# Fitting a nanobody to a Micrococcales phage-related protein

The binding site on this phage-related protein from Micrococcales posed a problem of mixed chemistry. Its helices placed charged aspartates beside small nonpolar side chains, and its loops carried arginines and a tryptophan. A binder had to cover nonpolar surface while offering partners to the polar groups it shielded from water.

Target sequence: MRDVDIRAALIAGIRREHPDSTENRVWSELAVVLGASRVDVCLVNDTLTGWEIKSPRDNFDRLDAQIRHYDQVLDFAHIVVTSKDIQRARARVPARWGIVEAIEQDGVVSLRRRRQARRNRRVDPLSLAQLLWRNEAMDELGTRGVRGSWSKATRWDLWDALVAALTVEELRAAVRGRLKARPAREADRPYKQDGATLPQRAT

Starting nanobody: QLQLVESGGGLVQAGGSLRLSCTASGSAFLMGWFRQGPGKEREFVAYINLGSGNTYYADSVKGRFTISRDNAKNTLYLQMNSLKSEDTAVYYCAAISRELGNRRVWGKGTRVTVSS

The two are predicted to dock like this:
Amino acid sequence: MRDVDIRAALIAGIRREHPDSTENRVWSELAVVLGASRVDVCLVNDTLTGWEIKSPRDNFDRLDAQIRHYDQVLDFAHIVVTSKDIQRARARVPARWGIVEAIEQDGVVSLRRRRQARRNRRVDPLSLAQLLWRNEAMDELGTRGVRGSWSKATRWDLWDALVAALTVEELRAAVRGRLKARPAREADRPYKQDGATLPQRAT
Amino acid sequence: QLQLVESGGGLVQAGGSLRLSCTASGSAFLMGWFRQGPGKEREFVAYINLGSGNTYYADSVKGRFTISRDNAKNTLYLQMNSLKSEDTAVYYCAAISRELGNRRVWGKGTRVTVSS
């Protein structure tokens, strides 16, 4: 069972559960904590939800760092493992994390929830702000009437200003809005079946 | 644990000046002021980055208010000049601490009333 098969099954399942493309966006390989980790699959709606995929051949060496980085930005976090790694996953991830089992039968991968994710109430406002691009950060500050010397400001200056001026809830809303509005990435699109047409997305 | 104590609020005539103080009992990397007027939500006023010295102001106060610090006294100041009746509010000191996960900690507030 390959990572790509697990990822495809996961994305298909997310889209079945969240069919309104105007309110939900699937994001692949979201860089968090300035690129220190990349979340394999994210769902952006009124929350930021992420899944880490550990295929049967993956080791868990980076998992402790991934957990710390994911918990800085995600409202809900999950690990996706095959049956052989379920107990290893339970031992390694916080109780708040969801656990999803990937099962292969007759060449078809399906997913089963083994543990429900609970909401993370300790997201880091600076790590949230750092998900915004320079122009997005400038626009959010401008909309709120916050003034500084933005033309010469570093990205660090802009992120600090966001944390200073916005509440955590305003930051969460800004980040979700910007992630939904960004141009589509090829990795987020459904696989082309015939090369002629693909379903259109609202975002 | 980081605690903030404001002082310097009071009654002042429009066009007048007032200086607010905030003493911190701990370390922060961002400090500043919010305010809440009657029947309004709390709003950003000004912040300073304690490392870089960079300052940030709301549009409504830029050019009239100046944020500064005295590191020897671990004290943050807000100099408020050319005060207007719309500046009437409870002013809250706020600080961001890395030890608290970059979360904001609030003071209890000090009232400023600008009379016409």

Numbering is sequential along each chain and follows no antibody scheme. Every structure and outcome was predicted by computer, with nothing measured in a laboratory. Each step edited the baseline, the best nanobody design up to that point.

## Step 1. Asparagine 49 to leucine

Changing asparagine 49 to leucine made predicted affinity fall sharply, leaving the baseline unchanged. Asn49 had hydrogen-bonded to Asp160 on a target helix, whereas the variant could not be placed reliably. Leucine is similar in size but its side chain cannot donate a hydrogen bond, so it probably suited the carboxylate poorly.

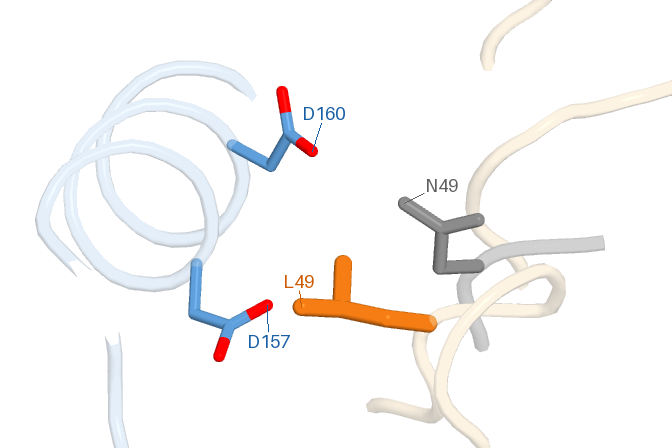
Asparagine 49 to leucine, with the old side chain in gray, the new in orange, and target Asp157 and Asp160 in blue. In every panel, a dashed line is a polar contact in that particular model; some don't hold up in repeat predictions, and the text doesn't count them.

## Step 2. Leucine 30 to asparagine

With leucine 30 changed to asparagine, the design ranked far lower and was dropped. Leu30, in the nanobody's first binding loop, had rested against target Asp160. No dependable complex emerged, suggesting that a potential hydrogen-bond donor could not replace leucine's nonpolar bulk.

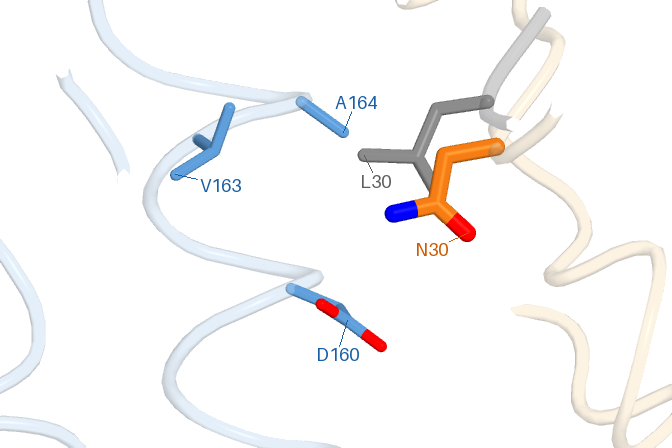
Leucine 30 to asparagine, with target Asp160, Val163 and Ala164.

## Step 3. Arginine 103 to tyrosine

The edit of arginine 103 to tyrosine raised predicted affinity and set a new baseline. In the third binding loop, tyrosine kept arginine's contact with target Arg122 and its hydrogen bond to the Val123 backbone, and added packing against Val123, Pro125 and Val168. Binder Leu100 also gained a backbone hydrogen bond to Arg122. Broader packing or relief of charge repulsion may have helped.

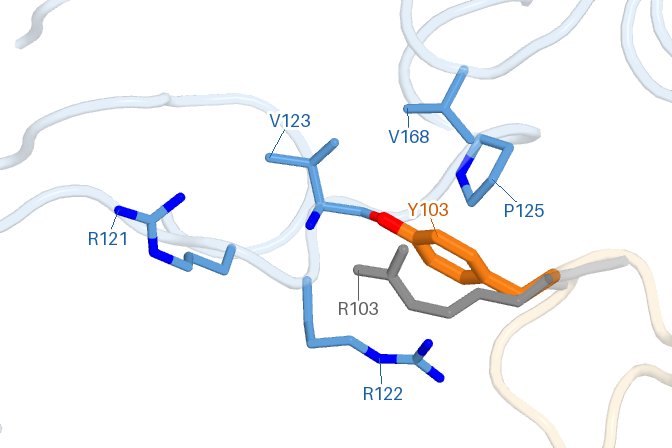
Arginine 103 to tyrosine, with target Arg122, Val123, Pro125 and Val168.

## Step 4. Glycine 101 to asparagine and arginine 104 to lysine

Pairing glycine 101 to asparagine with arginine 104 to lysine left predicted affinity about level, and neither edit was kept. Position 101 still only grazed target Asp124 and Pro125. Lys104 reproduced arginine's hydrogen bonds to the backbone of target Val163, Ala164 and Leu166, suggesting that either positive donor could serve. Binder Phe34 gained contact with target Ala165, while Leu100 lost its hydrogen bond.

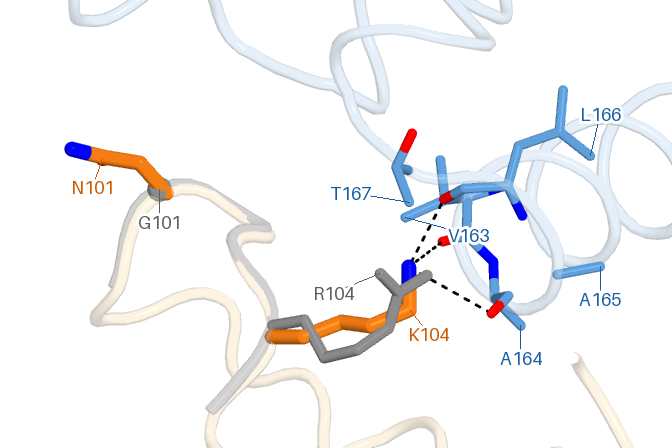
Arginine 104 to lysine and glycine 101 to asparagine, with target Val163 through Thr167.

## Step 5. Asparagine 49 to glycine

Changing asparagine 49 to glycine weakened the modelled interaction, so the baseline stood. The hydrogen bond to target Asp160 disappeared, and no consistent contact replaced it. The penalty was smaller than with leucine, perhaps because a gap let water reach the carboxylate.

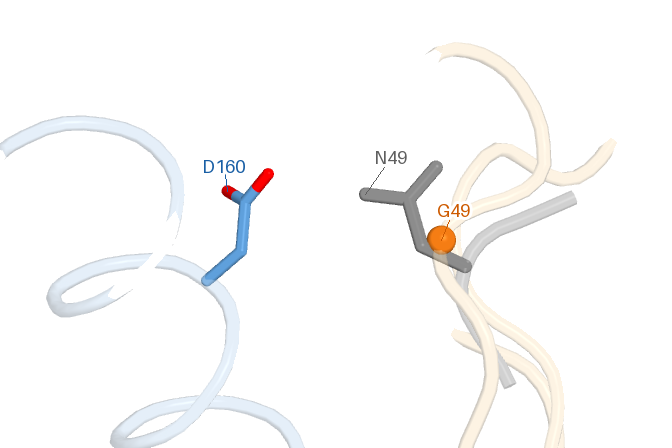
Asparagine 49 to glycine, with target Asp160.

## Step 6. Phenylalanine 29 to tyrosine

With phenylalanine 29 changed to tyrosine, the design ranked higher and became the baseline. Phenylalanine had brushed target Asp160, and tyrosine also reached Leu126 and Val163, though just as lightly. Elsewhere, binder Phe34 settled against target Ala165. These modest changes did not clearly explain the gain.

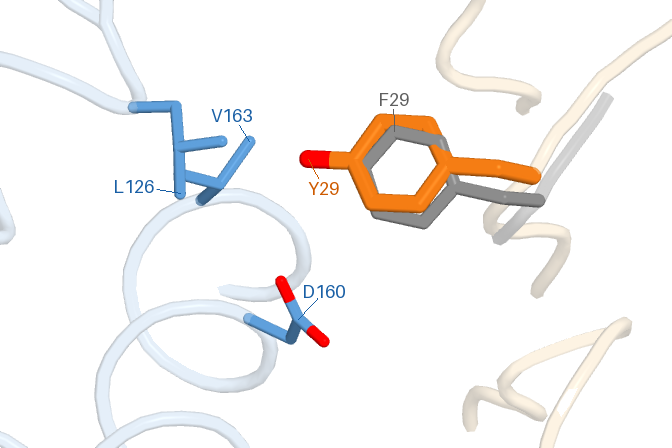
Phenylalanine 29 to tyrosine, with target Leu126, Asp160 and Val163.

## Step 7. Tyrosine 29 to asparagine and asparagine 49 to leucine

Combining tyrosine 29 to asparagine with asparagine 49 to leucine greatly decreased predicted affinity, and both were discarded. The variant had no reliable placement. Leu49, unable to hydrogen-bond to target Asp160, had caused a similar fall alone, so the effect of Asn29 remained unknown.

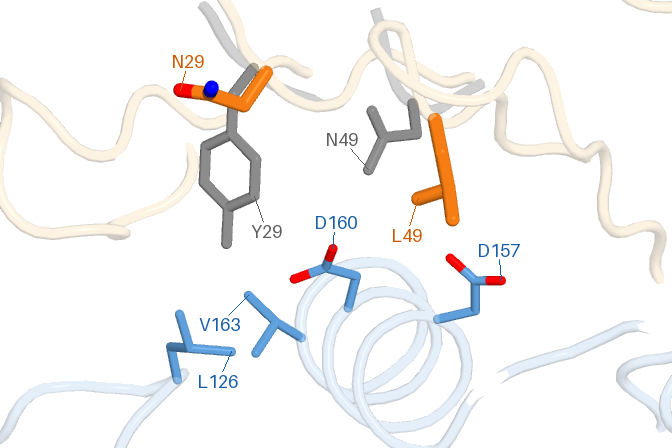
Asparagine 49 to leucine and tyrosine 29 to asparagine, with target Leu126, Asp157, Asp160 and Val163.

## Step 8. Isoleucine 96 to alanine

The edit of isoleucine 96 to alanine made the modelled interaction much weaker and was not kept. Isoleucine had packed against target Val163, which alanine scarcely reached. Binder Arg104 also lost its hydrogen bond to the Val163 backbone, so position 96 may have helped to support that neighbouring contact.

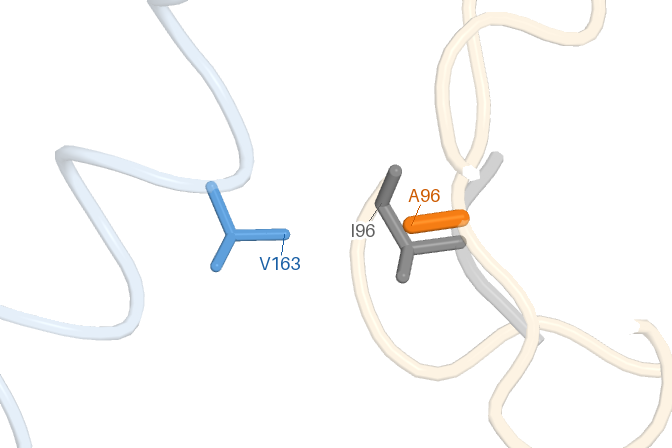
Isoleucine 96 to alanine, with target Val163.

## Step 9. Asparagine 102 to phenylalanine

When asparagine 102 was changed to phenylalanine, predicted affinity fell steeply and the baseline held. The ring lay against target Asp124, Pro125 and Leu126 but gave up asparagine's hydrogen bond to Asp124. Extra packing apparently could not compensate for that polar partnership.

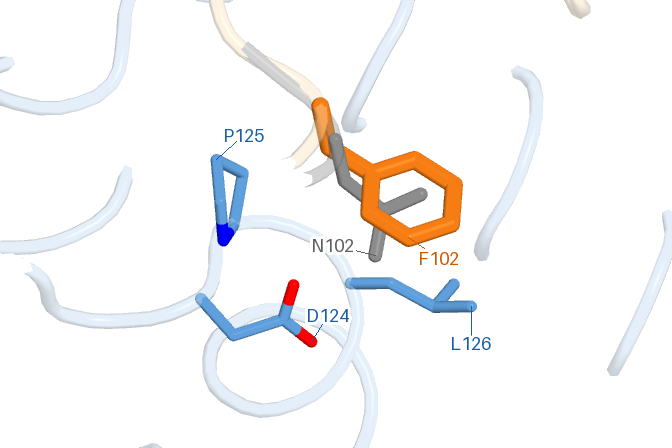
Asparagine 102 to phenylalanine, with target Asp124, Pro125 and Leu126.

## Step 10. Leucine 30 to asparagine and tyrosine 103 to lysine

The design carrying leucine 30 to asparagine and tyrosine 103 to lysine ranked far lower and was set aside. Leu30 had contacted target Asp160 and Val163, and Tyr103 had covered Arg122, Pro125 and Val168. The new complex was too uncertain to interpret. Because Asn30 alone had been very costly, lysine could not be judged separately.

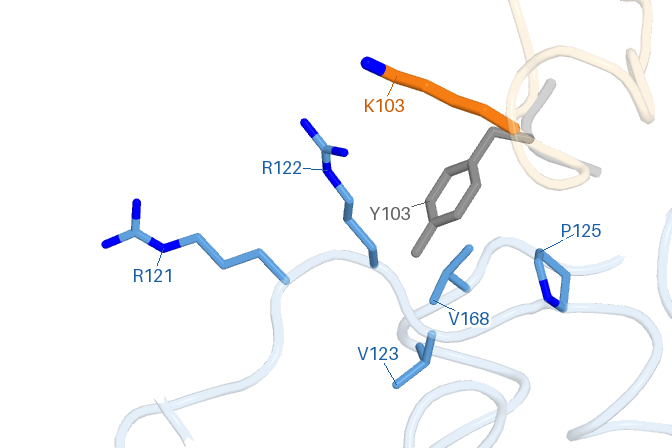
Tyrosine 103 to lysine, with target Arg122, Val123, Pro125 and Val168.

## Step 11. Leucine 30 to tryptophan

Changing leucine 30 to tryptophan greatly reduced predicted affinity, and leucine stayed. Its fit against target Asp160 and Val163 gave way to an uncertain binding arrangement. Taken with the asparagine result, this suggested a need for a nonpolar side chain of moderate size.

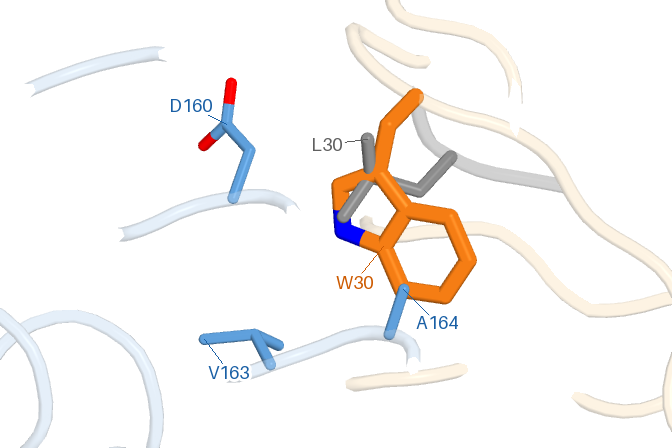
Leucine 30 to tryptophan, with target Asp160, Val163 and Ala164.

## Step 12. Tyrosine 29 to asparagine and tyrosine 56 to lysine

Together, tyrosine 29 to asparagine and tyrosine 56 to lysine left the modelled interaction far weaker and were rejected. Position 29 lost its light contacts, while Lys56 still lay against target Trp150. Binder Tyr47 and Asn102 even gained contacts. Losing either aromatic ring may have mattered, but the contacts did not establish the cause.

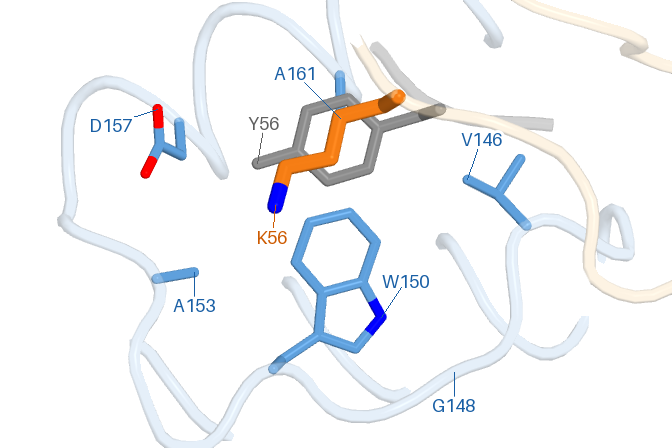
Tyrosine 56 to lysine, with target Val146, Trp150, Asp157 and Ala161.

## Step 13. Tyrosine 103 to tryptophan

With tyrosine 103 changed to tryptophan, the design ranked about the same, and tyrosine was retained. Tryptophan preserved the hydrogen bond to the target Val123 backbone and the packing against Pro125 and Val168, though not against Arg122. Either ring appeared to suit this patch.

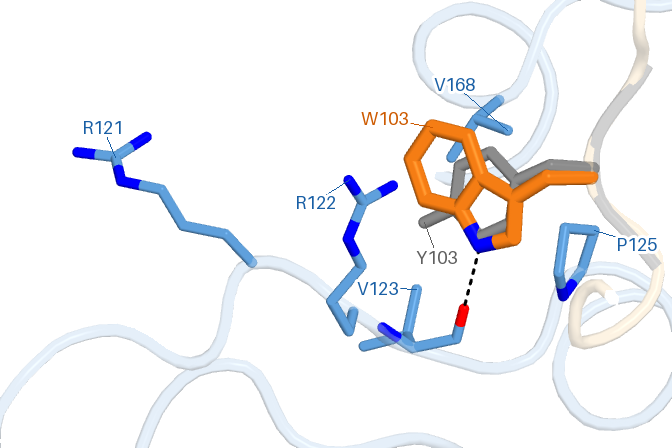
Tyrosine 103 to tryptophan, with target Arg122, Val123, Pro125 and Val168.

## Step 14. Asparagine 49 to arginine

The edit of asparagine 49 to arginine decreased predicted affinity and was dropped. A salt bridge and packing replaced the hydrogen bond to target Asp160. Opposite charges attract, but ordering and desolvating a long side chain carries a cost, which may have favored the compact amide.

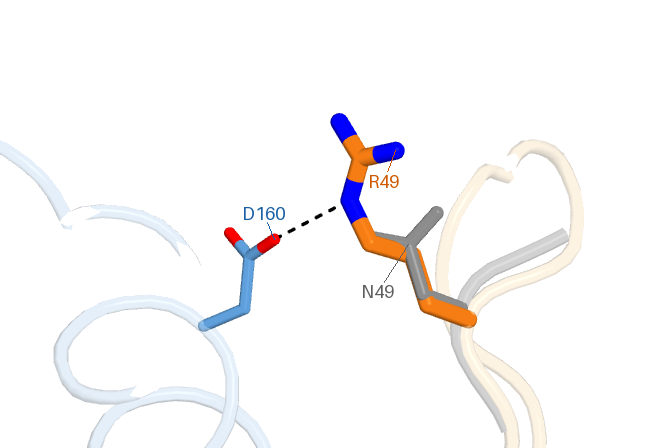
Asparagine 49 to arginine, with target Asp160.

## Step 15. Isoleucine 96 to aspartate and arginine 98 to tyrosine

After isoleucine 96 was changed to aspartate and arginine 98 to tyrosine, predicted affinity fell sharply, and neither edit was kept. Ile96 had contacted target Val163 and Arg98 had skimmed Leu126, but the variant found no convincing position. Both edits made the binder more negative, possibly a liability near the target's aspartates, although their effects were not separated.

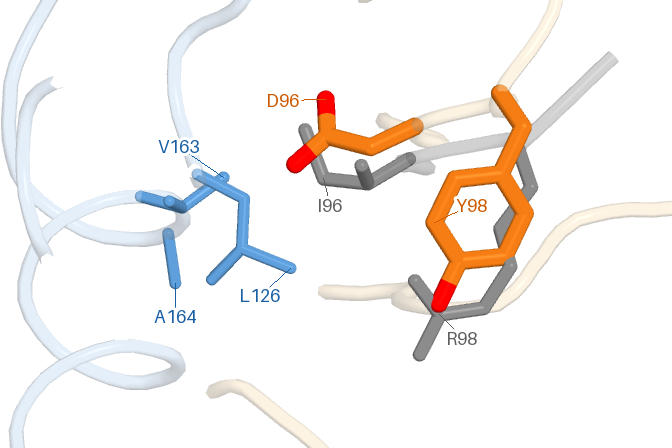
Isoleucine 96 to aspartate and arginine 98 to tyrosine, with target Leu126, Val163 and Ala164.

## Step 16. Isoleucine 96 to asparagine

Changing isoleucine 96 to asparagine strengthened the modelled interaction, and the edit entered the baseline. Asn96 only grazed target Val163, and binder Phe34 lost contact with Ala165, so the contacts did not explain the gain. Unlike alanine, however, asparagine left the hydrogen bonds of binder Arg104 intact, which may be why it was tolerated.

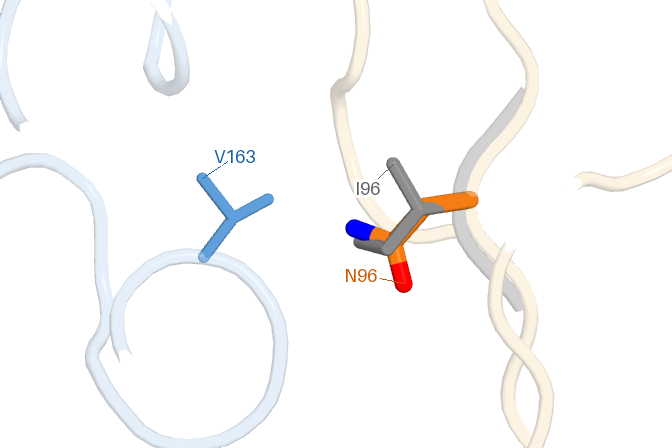
Isoleucine 96 to asparagine, with target Val163.

## Step 17. Threonine 55 to leucine and tyrosine 103 to arginine

Pairing threonine 55 to leucine with tyrosine 103 to arginine increased predicted affinity, and both were carried forward. Position 55 stayed in marginal contact with target Arg147 and Gly148. Arg103 packed against target Arg122 and Pro125 and hydrogen-bonded to the backbone of Arg122 instead of Val123, despite the nearby like charge.

Binder Tyr56 and Asn102 gained packing against target Ala164 and Asp124, respectively, while Leu30 lost its packing against Asp160. Neither edit could be credited alone, particularly as tyrosine had outranked arginine in an earlier background.

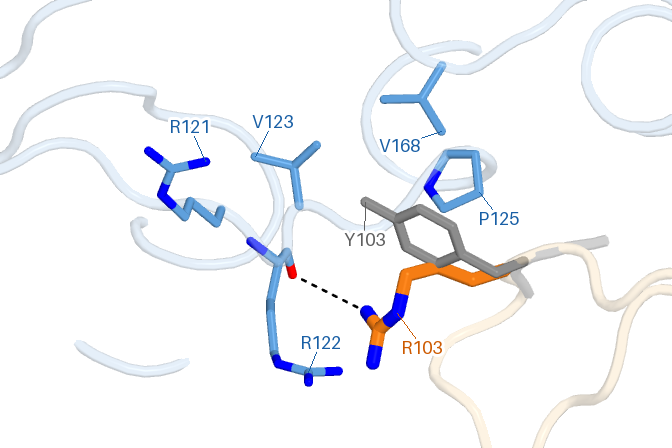
Tyrosine 103 to arginine, with target Arg122, Val123, Pro125 and Val168.

## Step 18. Arginine 104 to phenylalanine

With arginine 104 changed to phenylalanine, the design ranked far lower and the baseline stood. Arginine had hydrogen-bonded to the backbone of target Val163, Ala164 and Leu166, and no trustworthy complex was predicted without it. The carbonyl oxygens exposed at a helix's end favor positive donors, a role that phenylalanine presumably left unfilled.

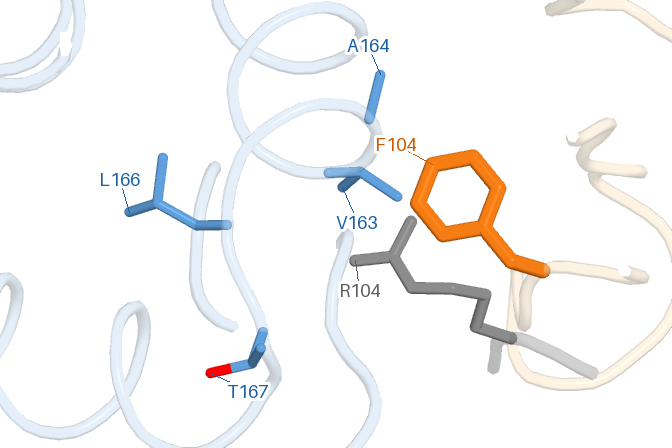
Arginine 104 to phenylalanine, with target Val163, Ala164, Leu166 and Thr167.

## The resulting design

The best design came from step 17 and ranked far higher than the start, with a confidently predicted interface. It retained phenylalanine 29 to tyrosine, threonine 55 to leucine and isoleucine 96 to asparagine, while position 103 had returned to arginine.

Final sequence: QLQLVESGGGLVQAGGSLRLSCTASGSAYLMGWFRQGPGKEREFVAYINLGSGNLYYADSVKGRFTISRDNAKNTLYLQMNSLKSEDTAVYYCAANSRELGNRRVWGKGTRVTVSS

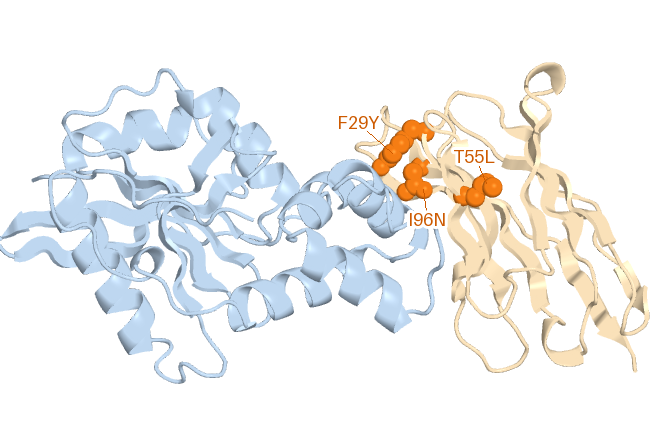
The final complex, with the target in pale blue, the binder in pale orange and the side chains that differ from the start as orange spheres.

## What this target wants from a binder

The predictions favored compact amides at binder positions 49 and 102, facing target Asp160 and Asp124. They also favored a medium-sized nonpolar residue at 30 against target Val163 and Ala164, and arginine or lysine at 104 to cap that helix. Position 103 accepted tyrosine, tryptophan or arginine, each hydrogen-bonding to the target backbone. Tyr29 and Asn96 were preferred despite little direct contact, and Leu55 was supported only as part of a pair.

Binder Phe44, Tyr47, Asn54, Tyr56, Tyr57, Asp59 and Lys62 completed the modelled interface, including backbone pairing with target Gly145 and Arg147, but none was edited alone.

The predictions disfavored replacing the donors at 49, 102 or 104 with hydrophobic side chains. They also argued against glycine or arginine at 49, asparagine or tryptophan at 30, and alanine at 96.